# Tuning a nanobody against CopC

The target is copper resistance protein CopC from a Chthoniobacterales bacterium.

Target sequence: MSHLSALAAALTLLALQTSALAHSTLDRSEPKDGAILKELPNEIRIWFTEPIKVGLSTVEARNEAGHQIDRQDLRADKKEPVLVSLSLLPNLGVGTYRVSWTAVAQDMHVSKGSYSFRITP

Starting nanobody, numbered sequentially: EVKLVESGGGLVQPGGSLRLSCAASGSISGDLAMGWYRQTPGKQRDLVADILSPNKILYGDSVKGRFTISRDNTKNTVYLQMNSLKPEDTAVYYCYGFLDGGGDYWGQGTQVTVSS

Predicted starting complex, target first:
């Protein structure tokens, strides 16, 4: 009876460890989720919890009509490996913008997410 | 500093064609991305066509299938072939340039008027 209880506890701990290691997630962004701005920024910046493989990952910005408004030039910062940047098209107007990503971590685990910000007059 | 000069605008009848040109000059310290935007009075500039990279071009929804953007890299010149023109295409057309890390650049614009 005592050995069976120890085995169950060990399996539970291993499952929790693997679930935690499966997530490369957004740490912060500029603009941040829910930001309200008067001007569209020139780029999106995202700090992930760990470095991502930019060539296998996607980050897209879309306006309210669903049109992609980024330059598809996702790149990692040379000094901050967790920081990626994405340039935006100029002066595309007021409204809500949605950023969506599919991030591939160095260990090949995949995560997805999205956030939004708004441009007002 | 990059300078953009547009040419080829003018008056044309509906259903007609025009070809716009934009030559880039000055200190170009990298790969200059180039495109076309247009503006009517009282509105913000709208995307017409932008060459994001050699293999990726974006068009505005209202011009897809009618307008074609192309580029001569040996001359740092971008073109906009405008076919099947409509009165709604009447606008000032601006050449746009983008250098990563170097900023963005605008031409002075060329008027296109589509009227019978």
């Amino acid at each position: 009876m005592s050995h069976l209880s120890a085995l169950a506890a060990a399996l539970t701990l291993l499952a929790l460890q693997t679930s935690a290691l499966a997530h490369s997630t957004l740490d912060r962004s500029e603009p941040k989720d829910g930001a309200i701005l008067k001007e569209l920024p020139n780029e999106i910046r995202i700090w992930f919890t760990e470095p991502i493989k930019v060539g296998l990952s996607t980050v897209e910005a879309r306006n309210e009509a669903g049109h992609q408004i980024d330059r598809q030039d996702l790149r990692a910062d040379k000094k901050e490996p967790v920081l990626v940047s994405l340039s935006l098209l100029p002066n595309l107007g007021v409204g809500t913008y949605r950023v969506s990503w599919t991030a591939v971590a160095q260990d090949m685990h995949v995560s997805k997410g999205s956030y939004s910000f708004r441009i007002t007059p | 500093e990059v300078k953009l000069v547009e040419s080829g605008g003018g008056l044309v009848q509906p259903g007609g064609s025009l070809r716009l040109s934009c030559a880039a000059s000055g200190s170009i310290s990298g790969d200059l991305a180039m495109g076309w935007y247009r503006q009517t009075p009282g509105k913000q500039r709208d995307l017409v066509a932008d060459i994001l990279s050699p293999n990726k071009i974006l068009y505005g929804d209202s011009v897809k299938g009618r307008f074609t953007i192309s580029r001569d890299n040996t001359k740092n010149t971008v073109y906009l072939q405008m076919n099947s023109l409509k009165p709604e295409d009447t606008a000032v057309y601006y050449c746009y340039g983008f250098l990563d890390g170097g900023g963005d650049y605008w031409g002075q614009g060329t008027q296109v008027t589509v009227s019978s």

All structures and binding effects here come from computed models of the complex, not from measurements.

## 1. Leu52 to Ser

The binder's Leu52, in CDR2, rests against target Arg71 and Gln72. Set against the parent sequence, this mutant's predicted affinity comes out far behind. No reliable complex emerges, probably because serine is too small and polar to cover the stems of those long side chains.

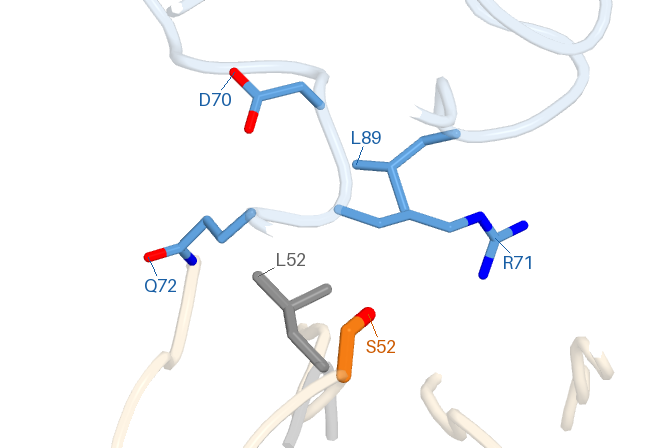
Leu52 to Ser near target Arg71 and Gln72, with the old side chain gray, the new one orange and target residues blue. In every panel, a dashed line is a polar contact in that particular model; the text counts only contacts that most of the models share.

## 2. Asp100 to Met

In CDR3, Asp100 forms a salt bridge with target Arg75. The models flag methionine as probably tighter than the parent. It lies against both Arg75 and target Asp73, so broader contact and one less negative charge near Asp73 may outweigh the lost bridge. Met100 joins the parent sequence.

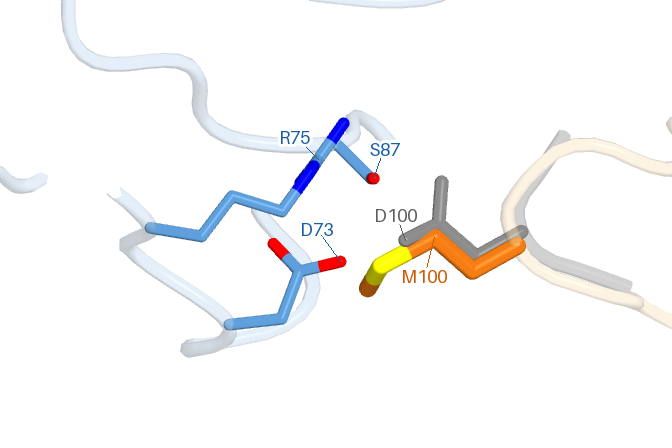
Asp100 to Met beside target Asp73 and Arg75.

## 3. Leu52 to Phe, Phe98 to Tyr

Leu52 contacts target Arg71 and Gln72, while CDR3's Phe98 contacts Arg71 and Ser87. The computed verdict is a large loss, with no dependable binding mode. Both replacements add bulk around Arg71 and might crowd it, but either could be responsible.

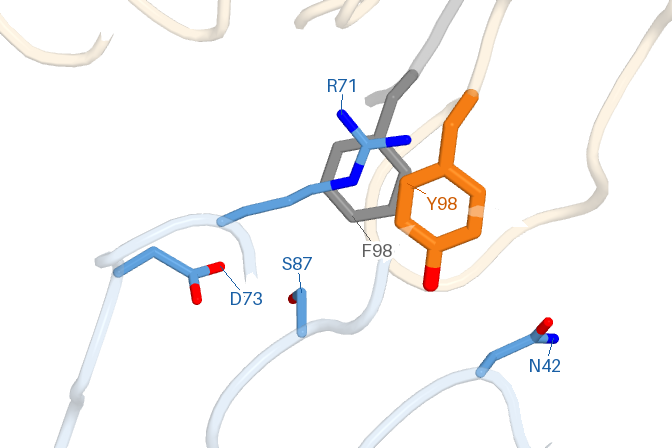
Phe98 to Tyr with target Arg71, Asp73 and Ser87.

## 4. Leu52 to Glu, Leu58 to Phe

Leu52 sits on target Arg71 and Gln72, and Leu58, also in CDR2, only grazes Gln68 and Leu89. Together these changes are predicted to weaken binding severely. The binder finds no convincing placement, which could reflect charge at a packing position, bulk at 58, or both.

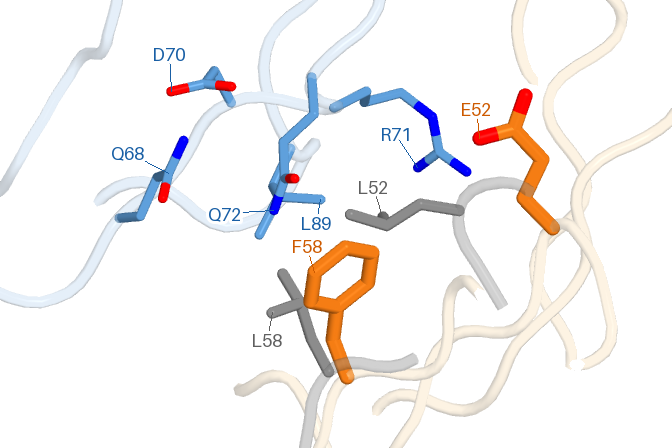
Leu52 to Glu and Leu58 to Phe near target Gln68, Arg71, Gln72 and Leu89.

## 5. Ser53 to Ala, Phe98 to His

Ser53 in CDR2 makes no lasting target contact, while Phe98 leans on target Arg71 and Ser87. For this binder, the pair is predicted to be binding-neutral. Ala53 stays clear of the target, and His98 keeps the Arg71 contact while hydrogen bonding to Ser87. Opposing effects could be hidden here, and neither change is kept.

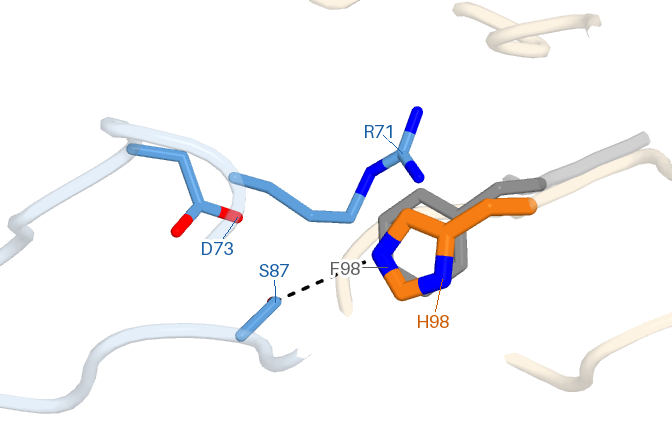
Phe98 to His with target Arg71 and Ser87.

## 6. Gly101 to Arg

Gly101 in CDR3 has no consistent contact with the target. The computed call on arginine is unfavorable. It makes no steady contact either, so the contacts don't explain the drop, though the loop may benefit from glycine's flexibility.

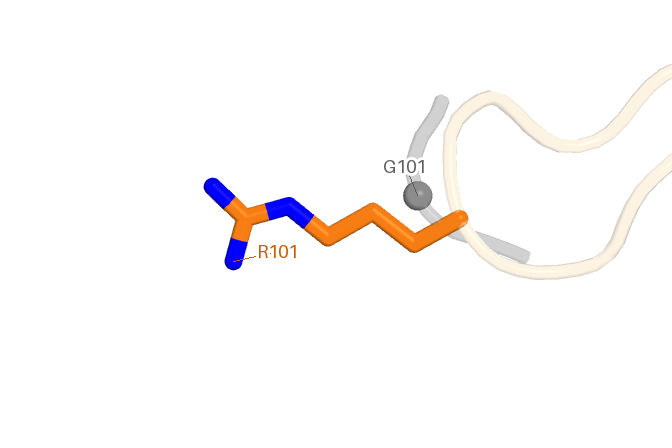
Gly101 to Arg, with no target residue close enough to draw.

## 7. Tyr96 to Trp

Tyr96, at the base of CDR3, packs against target Pro90. The tryptophan mutant's modelled affinity falls far behind the parent's, and its orientation is uncertain. Aromatic rings generally pair well with proline, but this site may need tyrosine's particular size and shape.

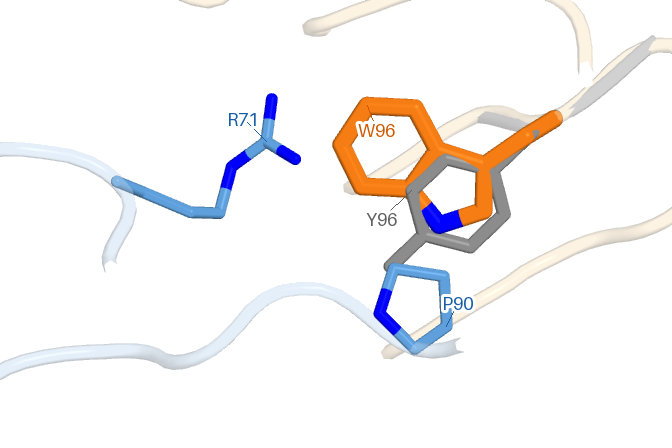
Tyr96 to Trp beside target Pro90 and Arg71.

## 8. Asp104 to Glu

Asp104 in CDR3 just brushes target Asn42 and Pro90. The prediction flags glutamate as probably looser than the parent. Its charge and faint contacts are the same, leaving no evident explanation.

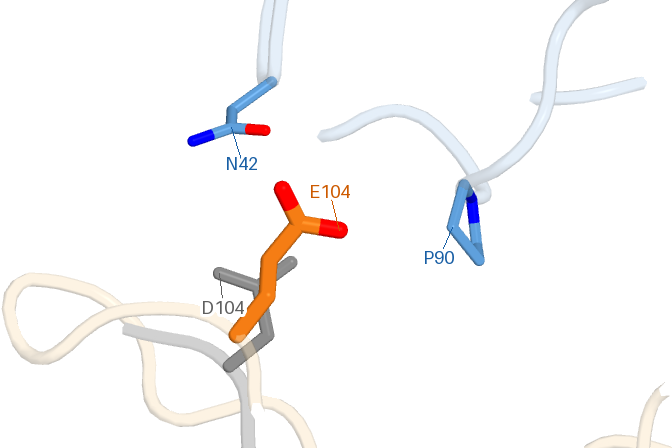
Asp104 to Glu near target Asn42 and Pro90.

## 9. Leu58 to Val

Leu58 makes only glancing contact with target Gln68 and Leu89. The computed verdict on valine is neutral. It grazes target Gln72 instead, apparently trading one marginal contact for another, and the parent keeps leucine.

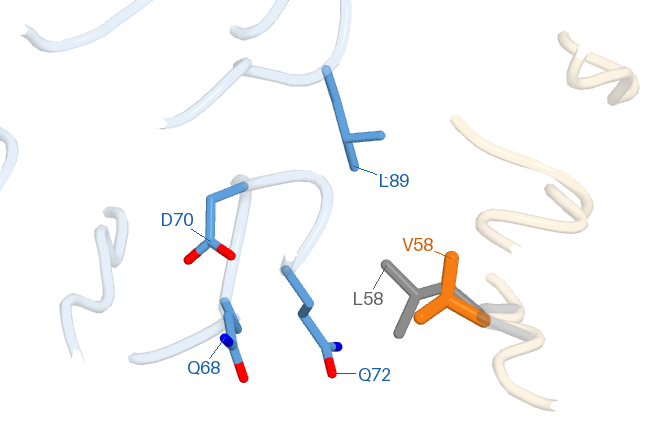
Leu58 to Val among target Gln68, Gln72 and Leu89.

## 10. Leu52 to Asp

Leu52 covers part of target Arg71 and Gln72. Aspartate is expected to weaken binding sharply, and the models settle on no clear complex. An acid near arginine sounds attractive, but as with serine, losing leucine's nonpolar surface probably matters more.

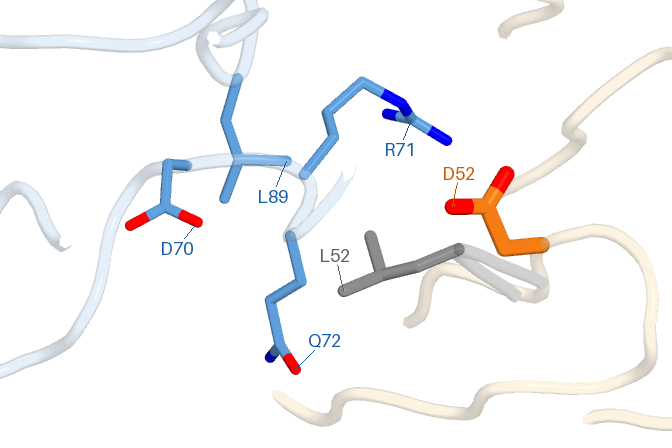
Leu52 to Asp beside target Arg71 and Gln72.

## 11. Tyr96 to Arg

Tyr96 presents its ring to target Pro90. Arginine greatly hinders predicted binding, leaving no trustworthy arrangement. It removes the ring and brings positive charge near target Arg71. Together with the tryptophan result, this suggests a site selective for shape as well as chemistry.

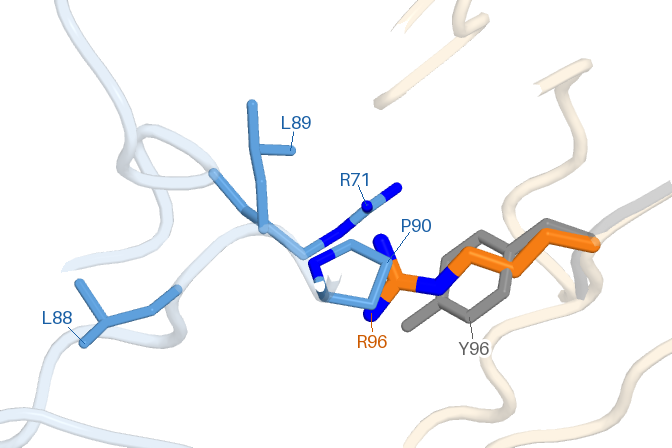
Tyr96 to Arg near target Arg71, Leu89 and Pro90.

## 12. Asp50 to Tyr, Leu58 to Phe

Asp50 in CDR2 forms a salt bridge with target Arg71, and Leu58 skims Gln68 and Leu89. The computed call is strongly unfavorable, with no well-defined complex. Losing the bridge is a plausible cause, but Phe58 also appears in mutant 4 and cannot be cleared.

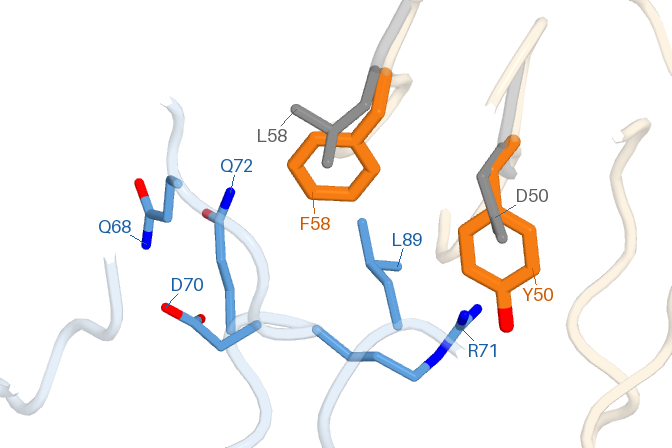
Asp50 to Tyr and Leu58 to Phe around target Gln68, Arg71 and Leu89.

## 13. Phe98 to Glu

Phe98 lies against target Arg71 and Ser87. With glutamate, predicted affinity comes out far behind the parent's, and docking is unreliable. The likely costs are the missing flat ring against Arg71 and a negative charge near target Asp73.

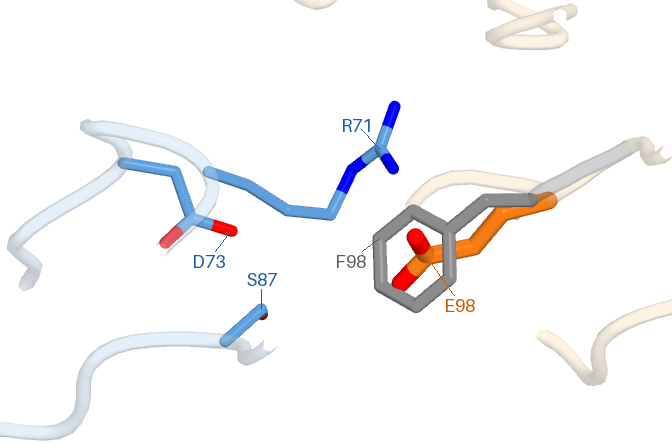
Phe98 to Glu with target Arg71, Asp73 and Ser87.

## 14. Phe98 to His

Phe98, which touches target Arg71 and Ser87, now changes to histidine without Ala53. The models mark this as probably tighter than the parent, and His98 is carried forward.

Histidine still packs on Arg71, and a smaller, more polar ring may suit these polar surroundings. The Ser87 hydrogen bond is absent from this model, so it is an uncertain explanation. The contrast with mutant 5 could reflect a cost of Ala53 or variation between predictions.

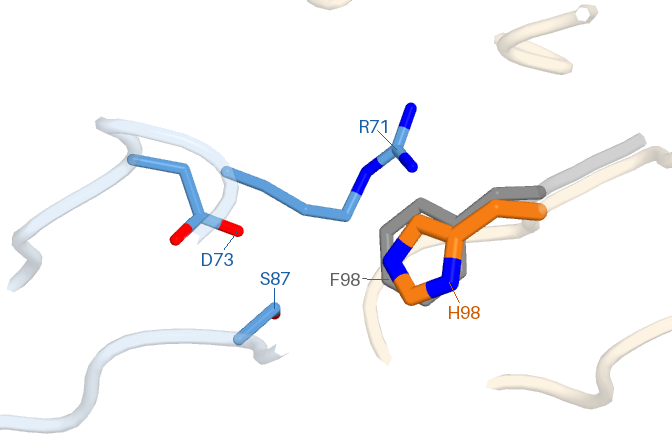
Phe98 to His beside target Arg71, Asp73 and Ser87.

## 15. Leu58 to Ile, Met100 to Gln

Leu58 scarcely reaches target Gln68 and Leu89, while Met100 rests on Asp73 and Arg75. The computed verdict is a gain, and both changes enter the parent sequence. Ile58 packs properly against Leu89, and Gln100 hydrogen bonds to Asp73 while staying against Arg75. Either could help, and this mutant cannot separate them.

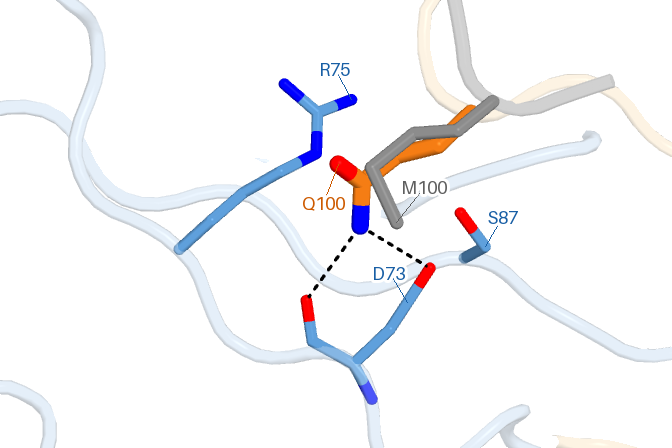
Met100 to Gln beside target Asp73 and Arg75.

## 16. Gln100 to Met, Gly101 to Arg

Gln100 hydrogen bonds to target Asp73 and contacts Arg75, while Gly101 has no regular partner. These changes leave predicted binding about as it is, so the parent stands. Met100 retains only the Arg75 contact, and Arg101 puts a like charge near that arginine. Both look costly, especially after mutant 6, so the contacts don't account for the tie.

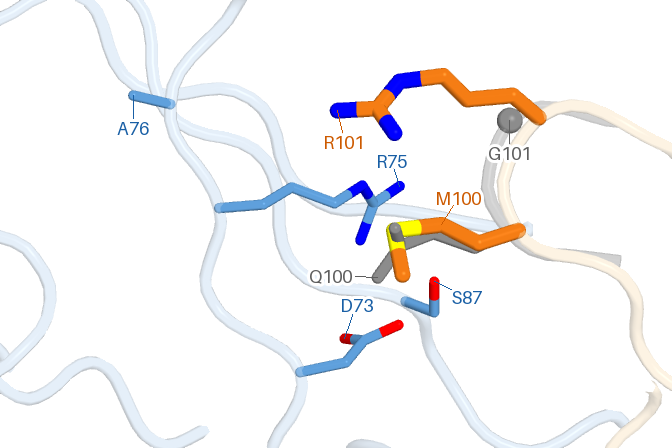
Gln100 to Met and Gly101 to Arg near target Asp73 and Arg75.

## 17. Asp50 to Lys, Gln100 to Glu

Asp50 pairs with target Arg71, and Gln100 engages Asp73 and Arg75. This combination badly hinders modelled binding, and no credible complex forms. Lys50 would replace a salt bridge with repulsion, while Glu100 would bring an acid back beside Asp73. Their separate effects are unknown.

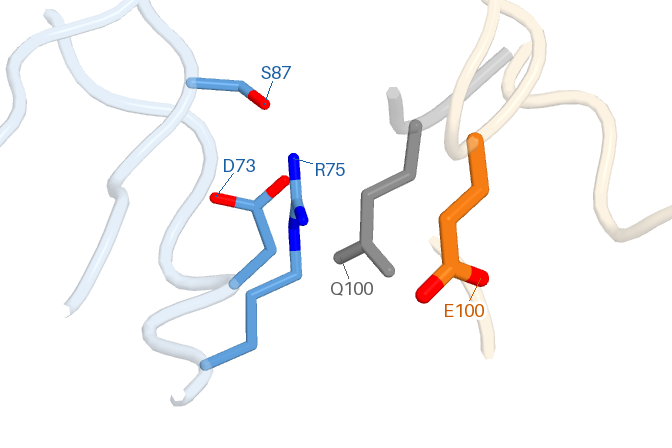
Gln100 to Glu beside target Asp73 and Arg75.

## 18. His98 to Gly, Gly101 to Asp

In the current parent, His98 packs on target Arg71 and hydrogen bonds to Ser87, while Gly101 makes no sustained contact. The predicted effect is strongly unfavorable, with the binder's position unresolved. Removing the ring probably matters, although Asp101 could also disturb the loop.

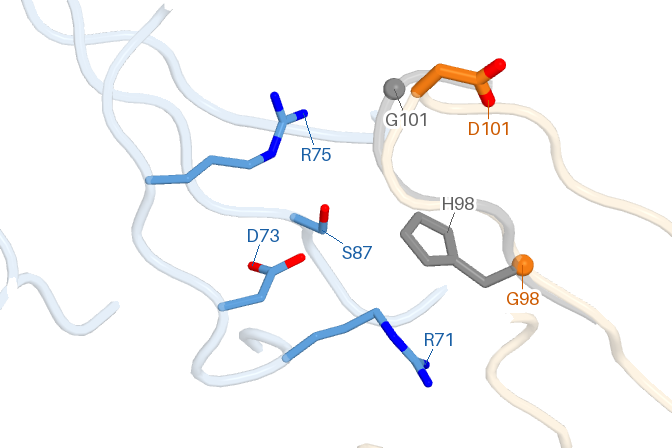
His98 to Gly and Gly101 to Asp near target Arg71, Asp73, Arg75 and Ser87.

## What the predictions favor against CopC

The best design is mutant 15, carrying Ile58, His98 and Gln100. Its interface is modelled with confidence, and its predicted binding is far better than the starting nanobody's.

Final sequence: EVKLVESGGGLVQPGGSLRLSCAASGSISGDLAMGWYRQTPGKQRDLVADILSPNKIIYGDSVKGRFTISRDNTKNTVYLQMNSLKPEDTAVYYCYGHLQGGGDYWGQGTQVTVSS

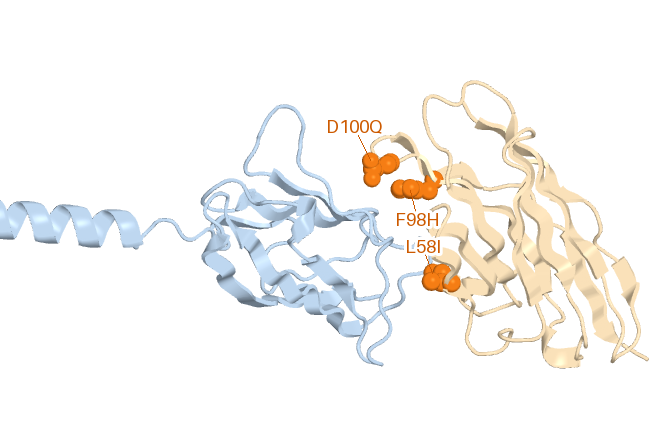
The final complex, with the target pale blue, the binder pale orange and side chains that differ from the start as orange spheres.

The site is mostly loops, with target Arg71 a central contact. The predictions favor surrounding it with an acid at binder position 50, leucine at 52 and a compact ring at 98, preferably histidine, which can also reach target Ser87. The case for Asp50 is less direct, since it is only replaced in double mutants.

Target Pro90 sits against three aromatic binder residues, Tyr96 and the framework's Tyr37 and Trp106. Only Tyr96 is varied, and the models prefer it to both tryptophan and arginine. Binder Lys56, also untested, joins Leu52 against target Gln72.

Between target Asp73 and Arg75, the predictions favor a long, uncharged side chain at binder position 100, either glutamine or methionine. Position 58 accepts aliphatic residues, with isoleucine reaching target Leu89.

The models argue against small polar or acidic residues at 52, losing the ring at 98, and the single changes to Arg101 or Glu104. Above all, a nearby target arginine is not enough reason to add an acid, since at 52 and 98 the existing packing is predicted to be worth much more.